Side-chain replacements in a minibinder against a DNA alkylation repair enzyme

The target is a DNA alkylation repair enzyme from Clostridia.

Target sequence: MDIFKTFYDARDDENAAKMSAYMKNKFPFLGIPKPIRAKLSKDFLKDKKKDKEVHWQFIFQCYDMPEREFHYFALDYLTAVKALLVSNDIDKIEKLIITNQRKDRHRHFKRGDT

Starting binder sequence: DEDEEEEFFEIILEVLRFVSKKSSKKKKNGSKKKLIEYIEKILKFIAALMEGDEDEAEELMAAAKEEMEELEEE

Co-folded model of the target and the binder:
Amino acid sequence: MDIFKTFYDARDDENAAKMSAYMKNKFPFLGIPKPIRAKLSKDFLKDKKKDKEVHWQFIFQCYDMPEREFHYFALDYLTAVKALLVSNDIDKIEKLIITNQRKDRHRHFKRGDT
Amino acid sequence: DEDEEEEFFEIILEVLRFVSKKSSKKKKNGSKKKLIEYIEKILKFIAALMEGDEDEAEELMAAAKEEMEELEEE
Repeated sequence: MDIFKTFYDARDDENAAKMSAYMKNKFPFLGIPKPIRAKLSKDFLKDKKKDKEVHWQFIFQCYDMPEREFHYFALDYLTAVKALLVSNDIDKIEKLIITNQRKDRHRHFKRGDT
Repeated sequence: DEDEEEEFFEIILEVLRFVSKKSSKKKKNGSKKKLIEYIEKILKFIAALMEGDEDEAEELMAAAKEEMEELEEE
């Protein structure tokens, strides 16, 4: 199953504009609502639970995609396969957290009075 | 909010390094299960932040802090 094609085929440009506006236009979106994303990914994630290890290259590939739903999906994947985690994976979890912080650092500060 | 989020992420990373060092010396299934549960809460917290669900993110931050304290006791 090519999950990237599946997500692209399900895109909705009108909804993508609404979702991007909700996030203050900081990120492009495919326009796939969370319930639909869950439905599209269900069988893929079920199959990945049968793997012998976490496929980190896949996770970071998802993060290289511009659309926000792929980033959400990377987290869905990791959550689904969390039982496969081993101690060597901790460094990669740290890298993922740092990667998320860097993506969020690009958000505009103009209206954020702190 | 922004500074609070960054401070929380720094604490998350510190606890992960601590538990990772401790876990590599122990092979207890209970310790691994608790580490996985902590990681799951962190992932859900990140997802809630990314979705803009501030109420969910706050709940998950509180749950993760409680779990951090439990992990450090071991």

Every structure and outcome here is a computed prediction, and no binding has been measured.

1. Q: What does I46→L + L49→F do in the binder's second helix? A: It scores above the starting design and becomes the parent. L46 keeps the contact with target L75 but leaves N100, while position 49 goes from grazing target M23 to grazing D104. The new interactions appear on the first helix: binder E5 pairs with target K26, E6 hydrogen-bonds to target Q101, and F9 meets target D104. The benefit may therefore be indirect, and neither replacement can claim it alone.

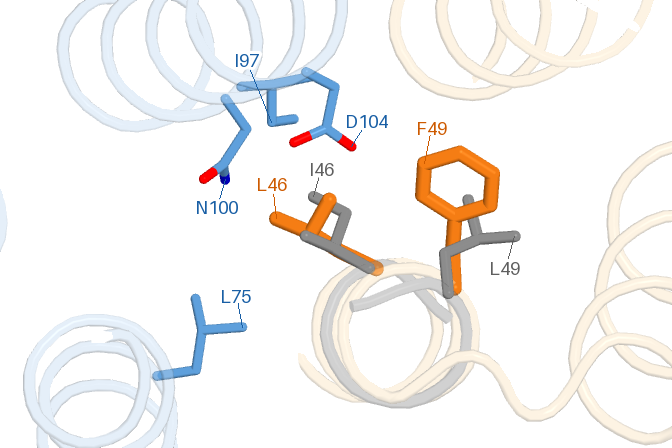
I46→L + L49→F, with old side chains in gray, new ones in orange, and target L75, I97, N100 and D104 in blue. Only one of the repeated predictions is pictured each time, with dashes for its possible hydrogen bonds; the description keeps to bonds found in a majority of the models.

2. Q: How does L16→R + S20→M + M50→D, spanning both helices, compare with the parent? A: It is inferior by the score and is dropped. In a shifted pose, R16 trades leucine's contacts with target I90 and I93 for salt bridges to D91 and E94, and M20 finds no steady partner. D50 pairs with target R68, but loses H71 and L75 and lies near the like-charged D104. The new salt bridges apparently do not repay the lost nonpolar contact.

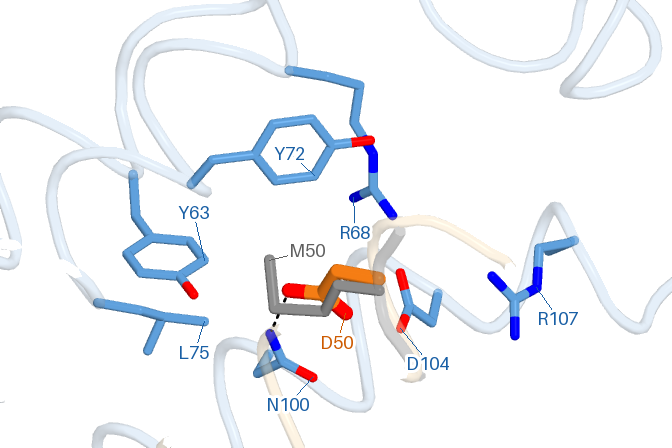
M50→D among target Y63, R68, Y72, L75, N100, D104 and R107.

3. Q: What if the first helix takes F9→N + L13→E? A: The result is a predicted loss, so the parent stays. Binder F9 lies against target N100, Q101 and D104, and binder L13 against target I97 and I98; their replacements only brush Q101, and the pose moves. Polar side chains probably cover this stretch of target helix poorly, especially its isoleucines.

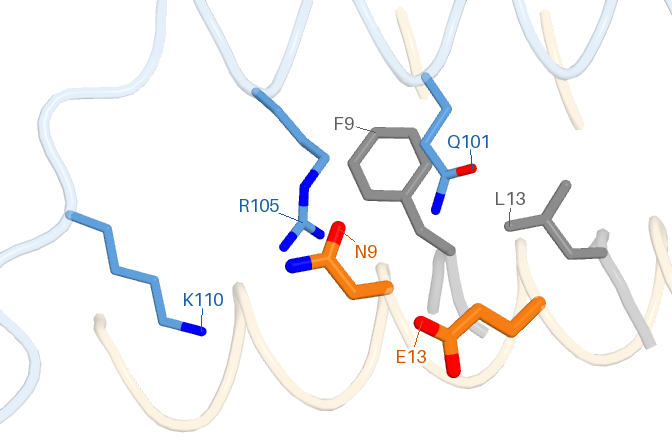
F9→N + L13→E near target Q101, R105 and K110, with the old binder overlaid on the new pose.

4. Q: What comes of E6→Y + M50→W, one replacement in each helix? A: This variant scores below the parent and is set aside. Y6 gives up the salt bridge to target R105, instead resting on Q101, D104 and R105 and hydrogen-bonding to the target backbone. W50 reaches target Y63 but loses H71 and the backbone hydrogen bond to R68. Binder F9 also leaves target N100 and D104, which suggests that the larger rings disturb their neighbors.

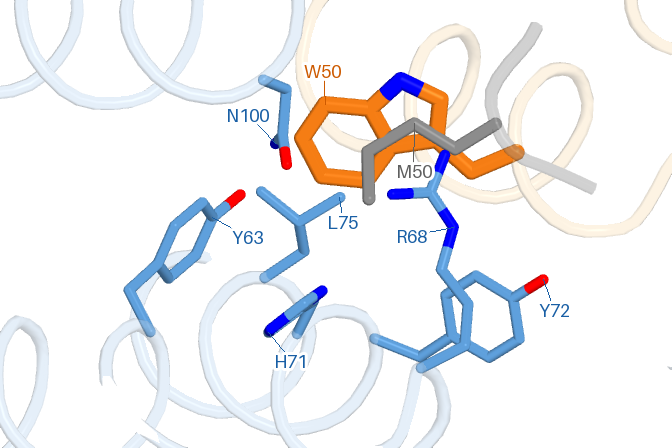
M50→W with target Y63, R68, H71, Y72, L75 and N100.

5. Q: How does S20→L + S24→E fare, late in the first helix? A: It scores about level with the parent, which is retained. Where S20 meets only target I90, L20 adds L85, V86 and S87. Position 24, previously free, now touches target V86 and hydrogen-bonds to S87. But the pose shifts and binder E5 and E6 lose their polar links, so gains at one end of the helix may cancel losses at the other.

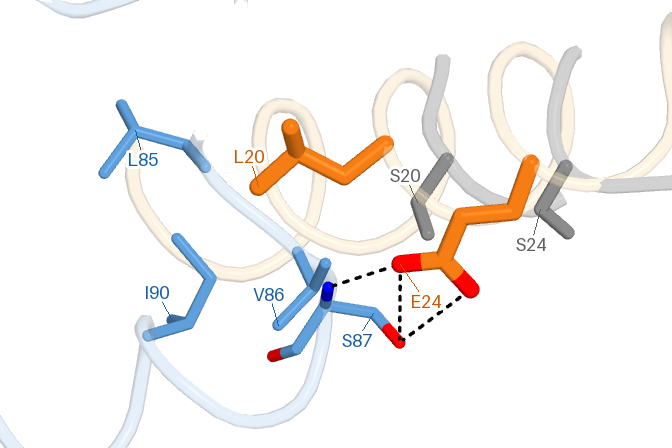
S20→L + S24→E beside target L85, V86, S87 and I90, with the old binder overlaid on the new pose.

6. Q: What about E2→D + E6→Y, at the start of that helix? A: No appreciable change is predicted, and the parent stands. Position 2 loses only a glancing contact with target H108. Y6 leans on target Q101 in place of glutamate's hydrogen bond to it and salt bridge to R105. Those links seem dispensable, making tryptophan at position 50 the likelier cause of the loss in variant 4.

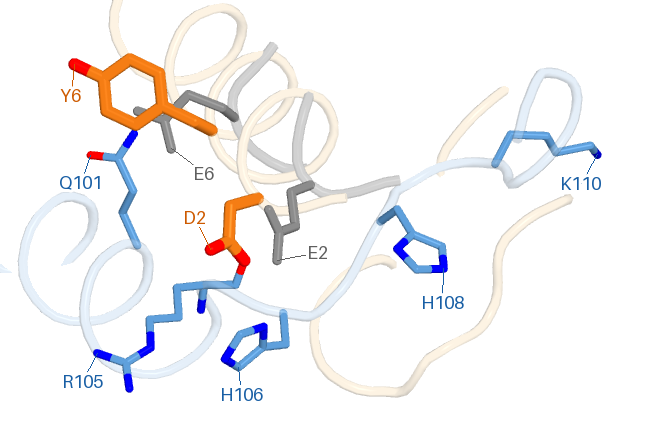
E2→D + E6→Y near target Q101, R105, H106, H108 and K110.

7. Q: What follows from F9→G + L16→T in the first helix? A: By the score, the variant is inferior and is not kept. Without a side chain, G9 hardly reaches the target patch around Q101 that the ring covers. T16 merely skims target I90, whereas leucine lies on I90, I93 and E94. Lost surface contact is a plausible cause, and glycine may also loosen the helix.

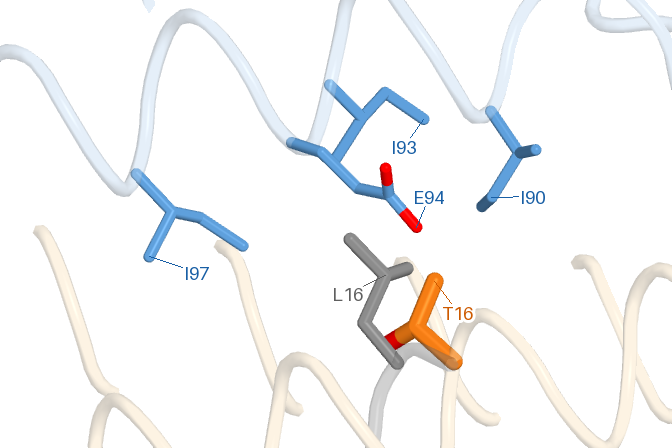
L16→T facing target I90, I93, E94 and I97.

8. Q: Where does R17→L + E51→K, in the first and second helices respectively, leave the design? A: Far below the parent by the score, so neither is adopted. In the parent, binder R17 forms a salt bridge with target E94, and binder E51 pairs with target K34 and R37. The variant cannot be placed reliably, so its contacts are unknown. Leucine cannot pair with an acid, and lysine would plausibly be repelled by the basic patch, but their shares of the loss cannot be separated.

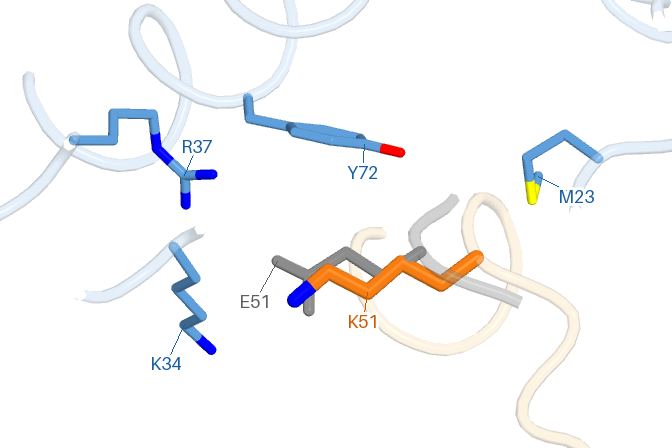
E51→K near target M23, K34, R37 and Y72, with the variant superimposed on the parent's pose.

9. Q: What is the effect of E6→F + M50→R, again one in each helix? A: A large predicted loss leaves the parent in place. No dependable binding arrangement emerges. Since position 6 tolerates an aromatic ring in variant 6, suspicion falls on R50, which would bring a positive charge next to target R68, where methionine nestles among H71, Y72 and L75.

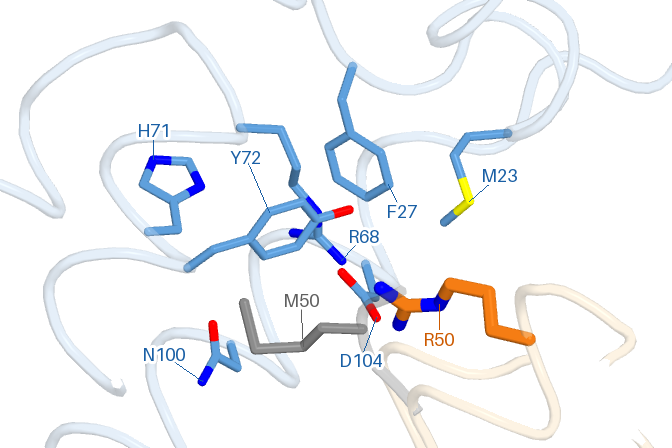
M50→R near target R68, H71, Y72, N100 and D104, with the variant superimposed on the parent's pose.

10. Q: How does the first helix respond to E6→V + F9→H? A: The score is essentially unchanged, and the parent continues. V6 loses the links to target Q101 and R105, though binder E10 takes up a hydrogen bond to Q101. H9 preserves phenylalanine's contacts with target N100, Q101 and D104 and adds a hydrogen bond to N100. A flat ring, even a polar one, may be what position 9 needs.

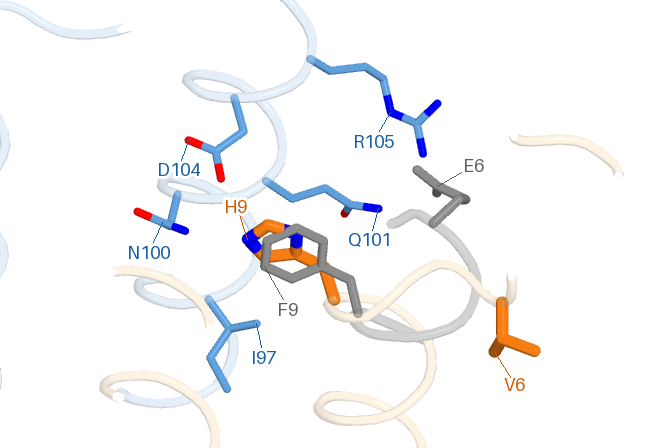
E6→V + F9→H against target I97, N100, Q101, D104 and R105.

11. Q: What happens with L16→A + E40→M + M50→F, across both helices? A: The variant is far inferior by the score and is discarded. Its placement is too uncertain to yield contacts. Alanine shortens the side chain facing target I90 and I93, M40 cannot keep the salt bridge to target K82, and F50 puts a rigid ring where flexible methionine fits beside target Y72. Any of these could contribute.

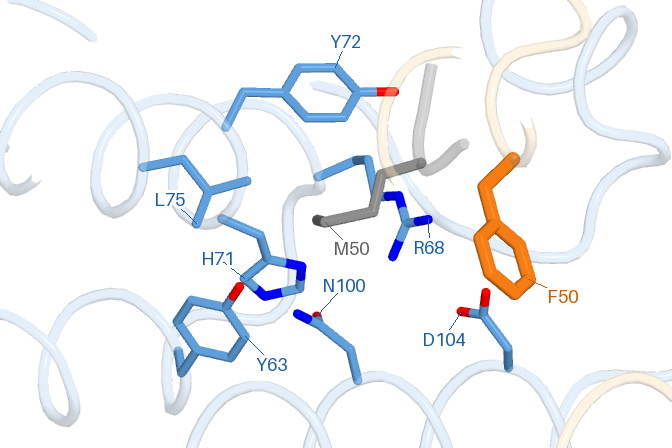
M50→F near target Y63, R68, H71, Y72 and L75, with the variant superimposed on the parent's pose.

12. Q: And L13→F + M50→V, in the first and second helices? A: This pair roughly ties with the parent and is not carried forward. F13 covers target I97 and I98 just as leucine does. V50 has less reach than methionine, losing target H71 and L75, yet still touches Y72 and N100 and keeps the backbone hydrogen bonds to R68 and Y72. Position 50 appears to accept a compact nonpolar residue.

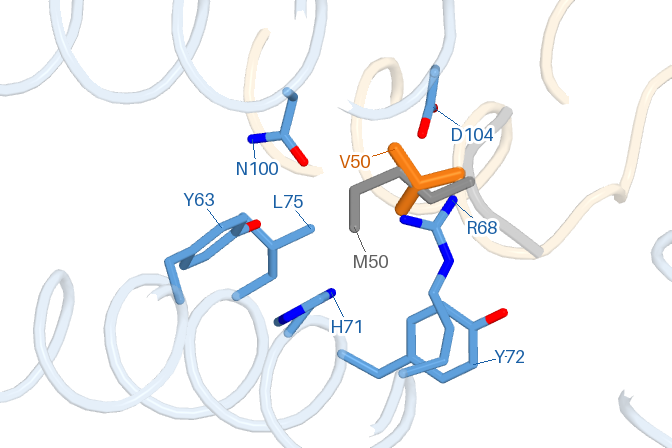
M50→V among target R68, H71, Y72, L75 and N100.

13. Q: What does I36→V + E40→Q do in the second helix? A: It brings neither a predicted gain nor a loss, so the parent remains. V36 lets go of target A83, and Q40 forfeits the salt bridge to target K82, but both still rest against K82. That charge pair seems to add little, as is common for salt bridges exposed to water.

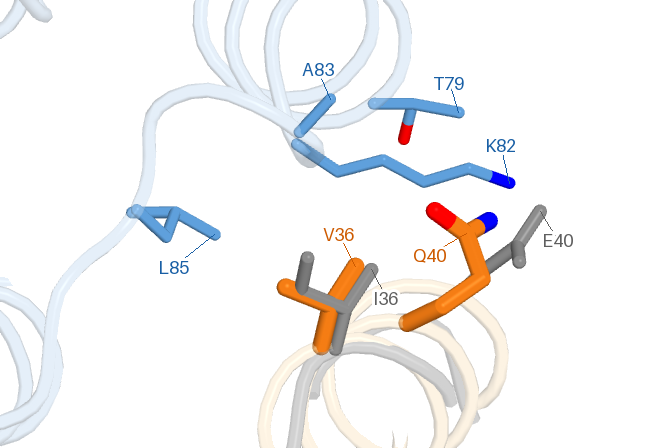
I36→V + E40→Q beside target T79, K82, A83 and L85.

14. Q: How does F9→G + L16→T + F49→I fare, adding a second-helix replacement to variant 7? A: It scores below the parent and is left behind. I49 has no lasting contact, though phenylalanine only grazes target D104 anyway. T16 now meets target E94 and I97 while losing I90 and I93, and G9 again gives up nearly all of the ring's contact. The repeated loss points toward the shared first-helix pair.

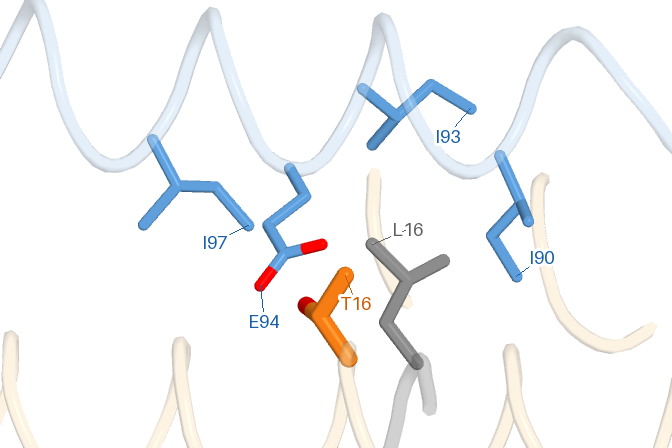
L16→T alongside target I90, I93, E94 and I97.

15. Q: What results from S20→K + L35→F, late in the first helix and early in the second? A: A predicted gain makes this the new parent. K20 keeps serine's contact with target I90 and adds a salt bridge to D91. Where L35 touches only target I90, F35 spreads over L85, V86 and S87 too. Lysine suits a nonpolar residue with an acidic neighbor, and a broad ring can cover the adjoining loop, so either or both may be responsible.

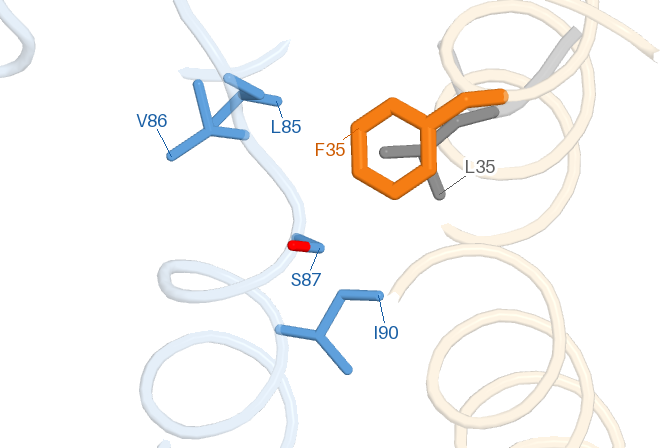
L35→F against target L85, V86, S87 and I90.

16. Q: What if the two helices take E6→R + F9→E + L46→V? A: The parent is superior by the score and stays. R6 turns a salt bridge with target R105 into a meeting of like charges. E9 retains only target Q101 from a patch that includes I97, N100 and D104. V46 keeps target L75 and adds I97, so repulsion and the missing ring look like the more probable causes.

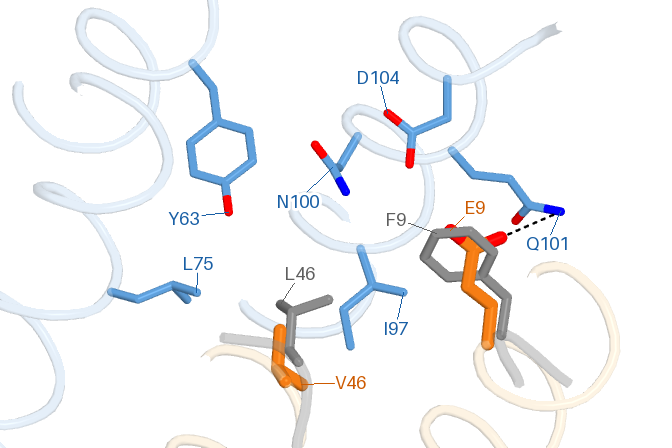
F9→E + L46→V with target Y63, L75, I97, N100, Q101 and D104.

17. Q: How does D1→E + R17→N + L43→N fare, at the amino terminus and in each helix? A: It scores far below the parent and is rejected. The binder adopts a different pose, with E1 just brushing target M19, Y22 and K34. Neither asparagine holds a contact, whereas in the parent L43 sits on target L78 and R17 lightly touches target E94. Losing a hydrophobic anchor may matter, as may asparagine's low helix propensity.

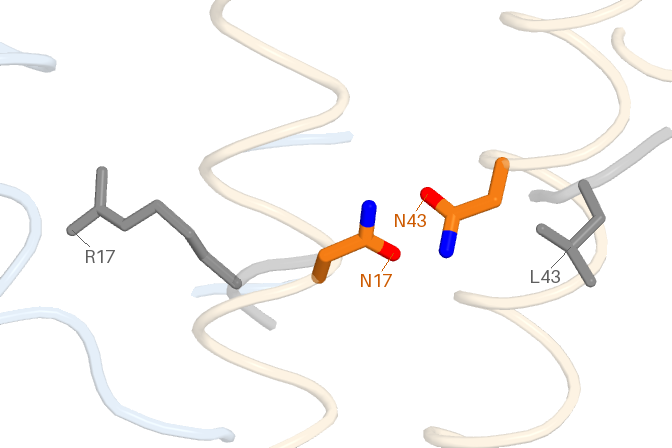
R17→N + L43→N, with the old binder overlaid on the new pose and no target residue near enough to draw.

18. Q: What does the second helix make of A47→M + F49→I + E51→V? A: The variant is superior by the score and takes over as parent. A47 scarcely reaches target L75, but M47 lies against both L75 and Y72. V51 stays on target Y72 while surrendering the salt bridges to K34 and R37, and I49 drops a faint contact with target D104. Fuller nonpolar coverage around Y72 plausibly outweighs the lost charge pairs, though no replacement is tested alone.

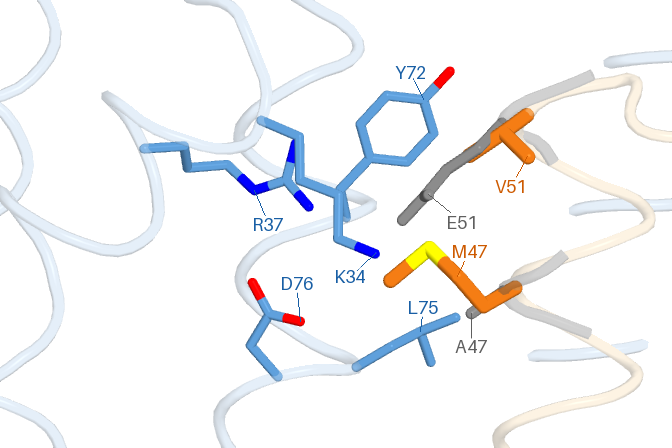
A47→M + E51→V near target K34, R37, Y72, L75 and D76.

19. Q: What comes of I12→L + L16→T in the first helix? A: The score hardly moves, and the parent is kept. L12 touches target I97 as isoleucine does, while T16 exchanges target I93 for I97 and retains I90 and E94. Threonine is tolerated here with F9 present, which suggests that glycine at position 9 is the main liability in variants 7 and 14, although the parent differs.

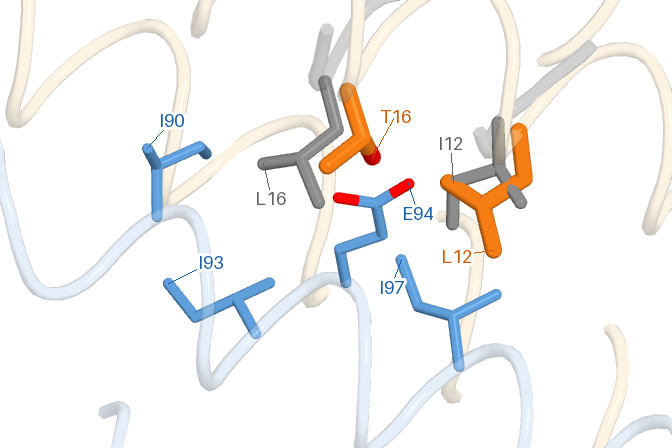
I12→L + L16→T facing target I90, I93, E94 and I97.

The best design overall is variant 18, which differs from the start by S20→K + L35→F + I46→L + A47→M + L49→I + E51→V. It scores far above the starting binder, and its interface is predicted with confidence.

Final binder sequence: DEDEEEEFFEIILEVLRFVKKKSSKKKKNGSKKKFIEYIEKILKFLMAIMVGDEDEAEELMAAAKEEMEELEEE

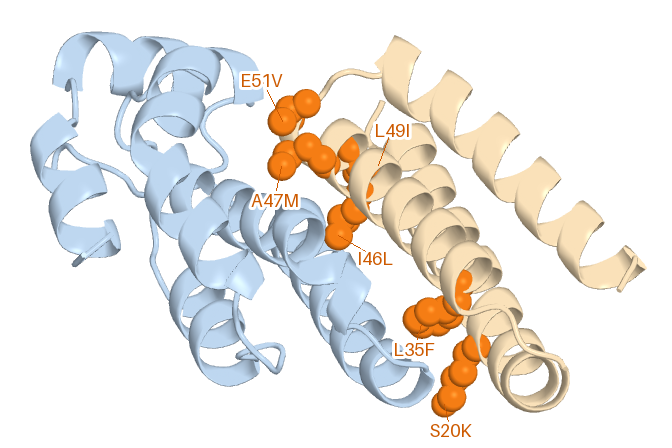
The final complex, with the target in pale blue, the binder in pale orange, and side chains that differ from the start as orange spheres.

The predictions favor two binder helices that present a mostly nonpolar face to this target. On the first, position 9 prefers a ring, phenylalanine or histidine, against target N100, Q101 and D104; every variant with glycine, asparagine or glutamate there scores lower. Binder positions 12 and 13 suit hydrophobic side chains around target I97 and I98, and position 16 accepts leucine or threonine. Binder R17 and K20 offer positive charges to target E94 and D91, though neither is tested alone.

On the second helix, the favored arrangement has binder F35 over target L85 to I90, L43 on target L78, and L46, M47 and M50 around target Y72 and L75. Position 50 also tolerates valine, while charged or aromatic residues there appear only in inferior variants. The salt bridges from binder positions 6, 40 and 51 seem optional. With the caution that these replacements all come in combinations, the predictions argue against positive charges facing target K34, R37 or R105, and against trading the nonpolar side chains at binder positions 13 and 43 for polar ones.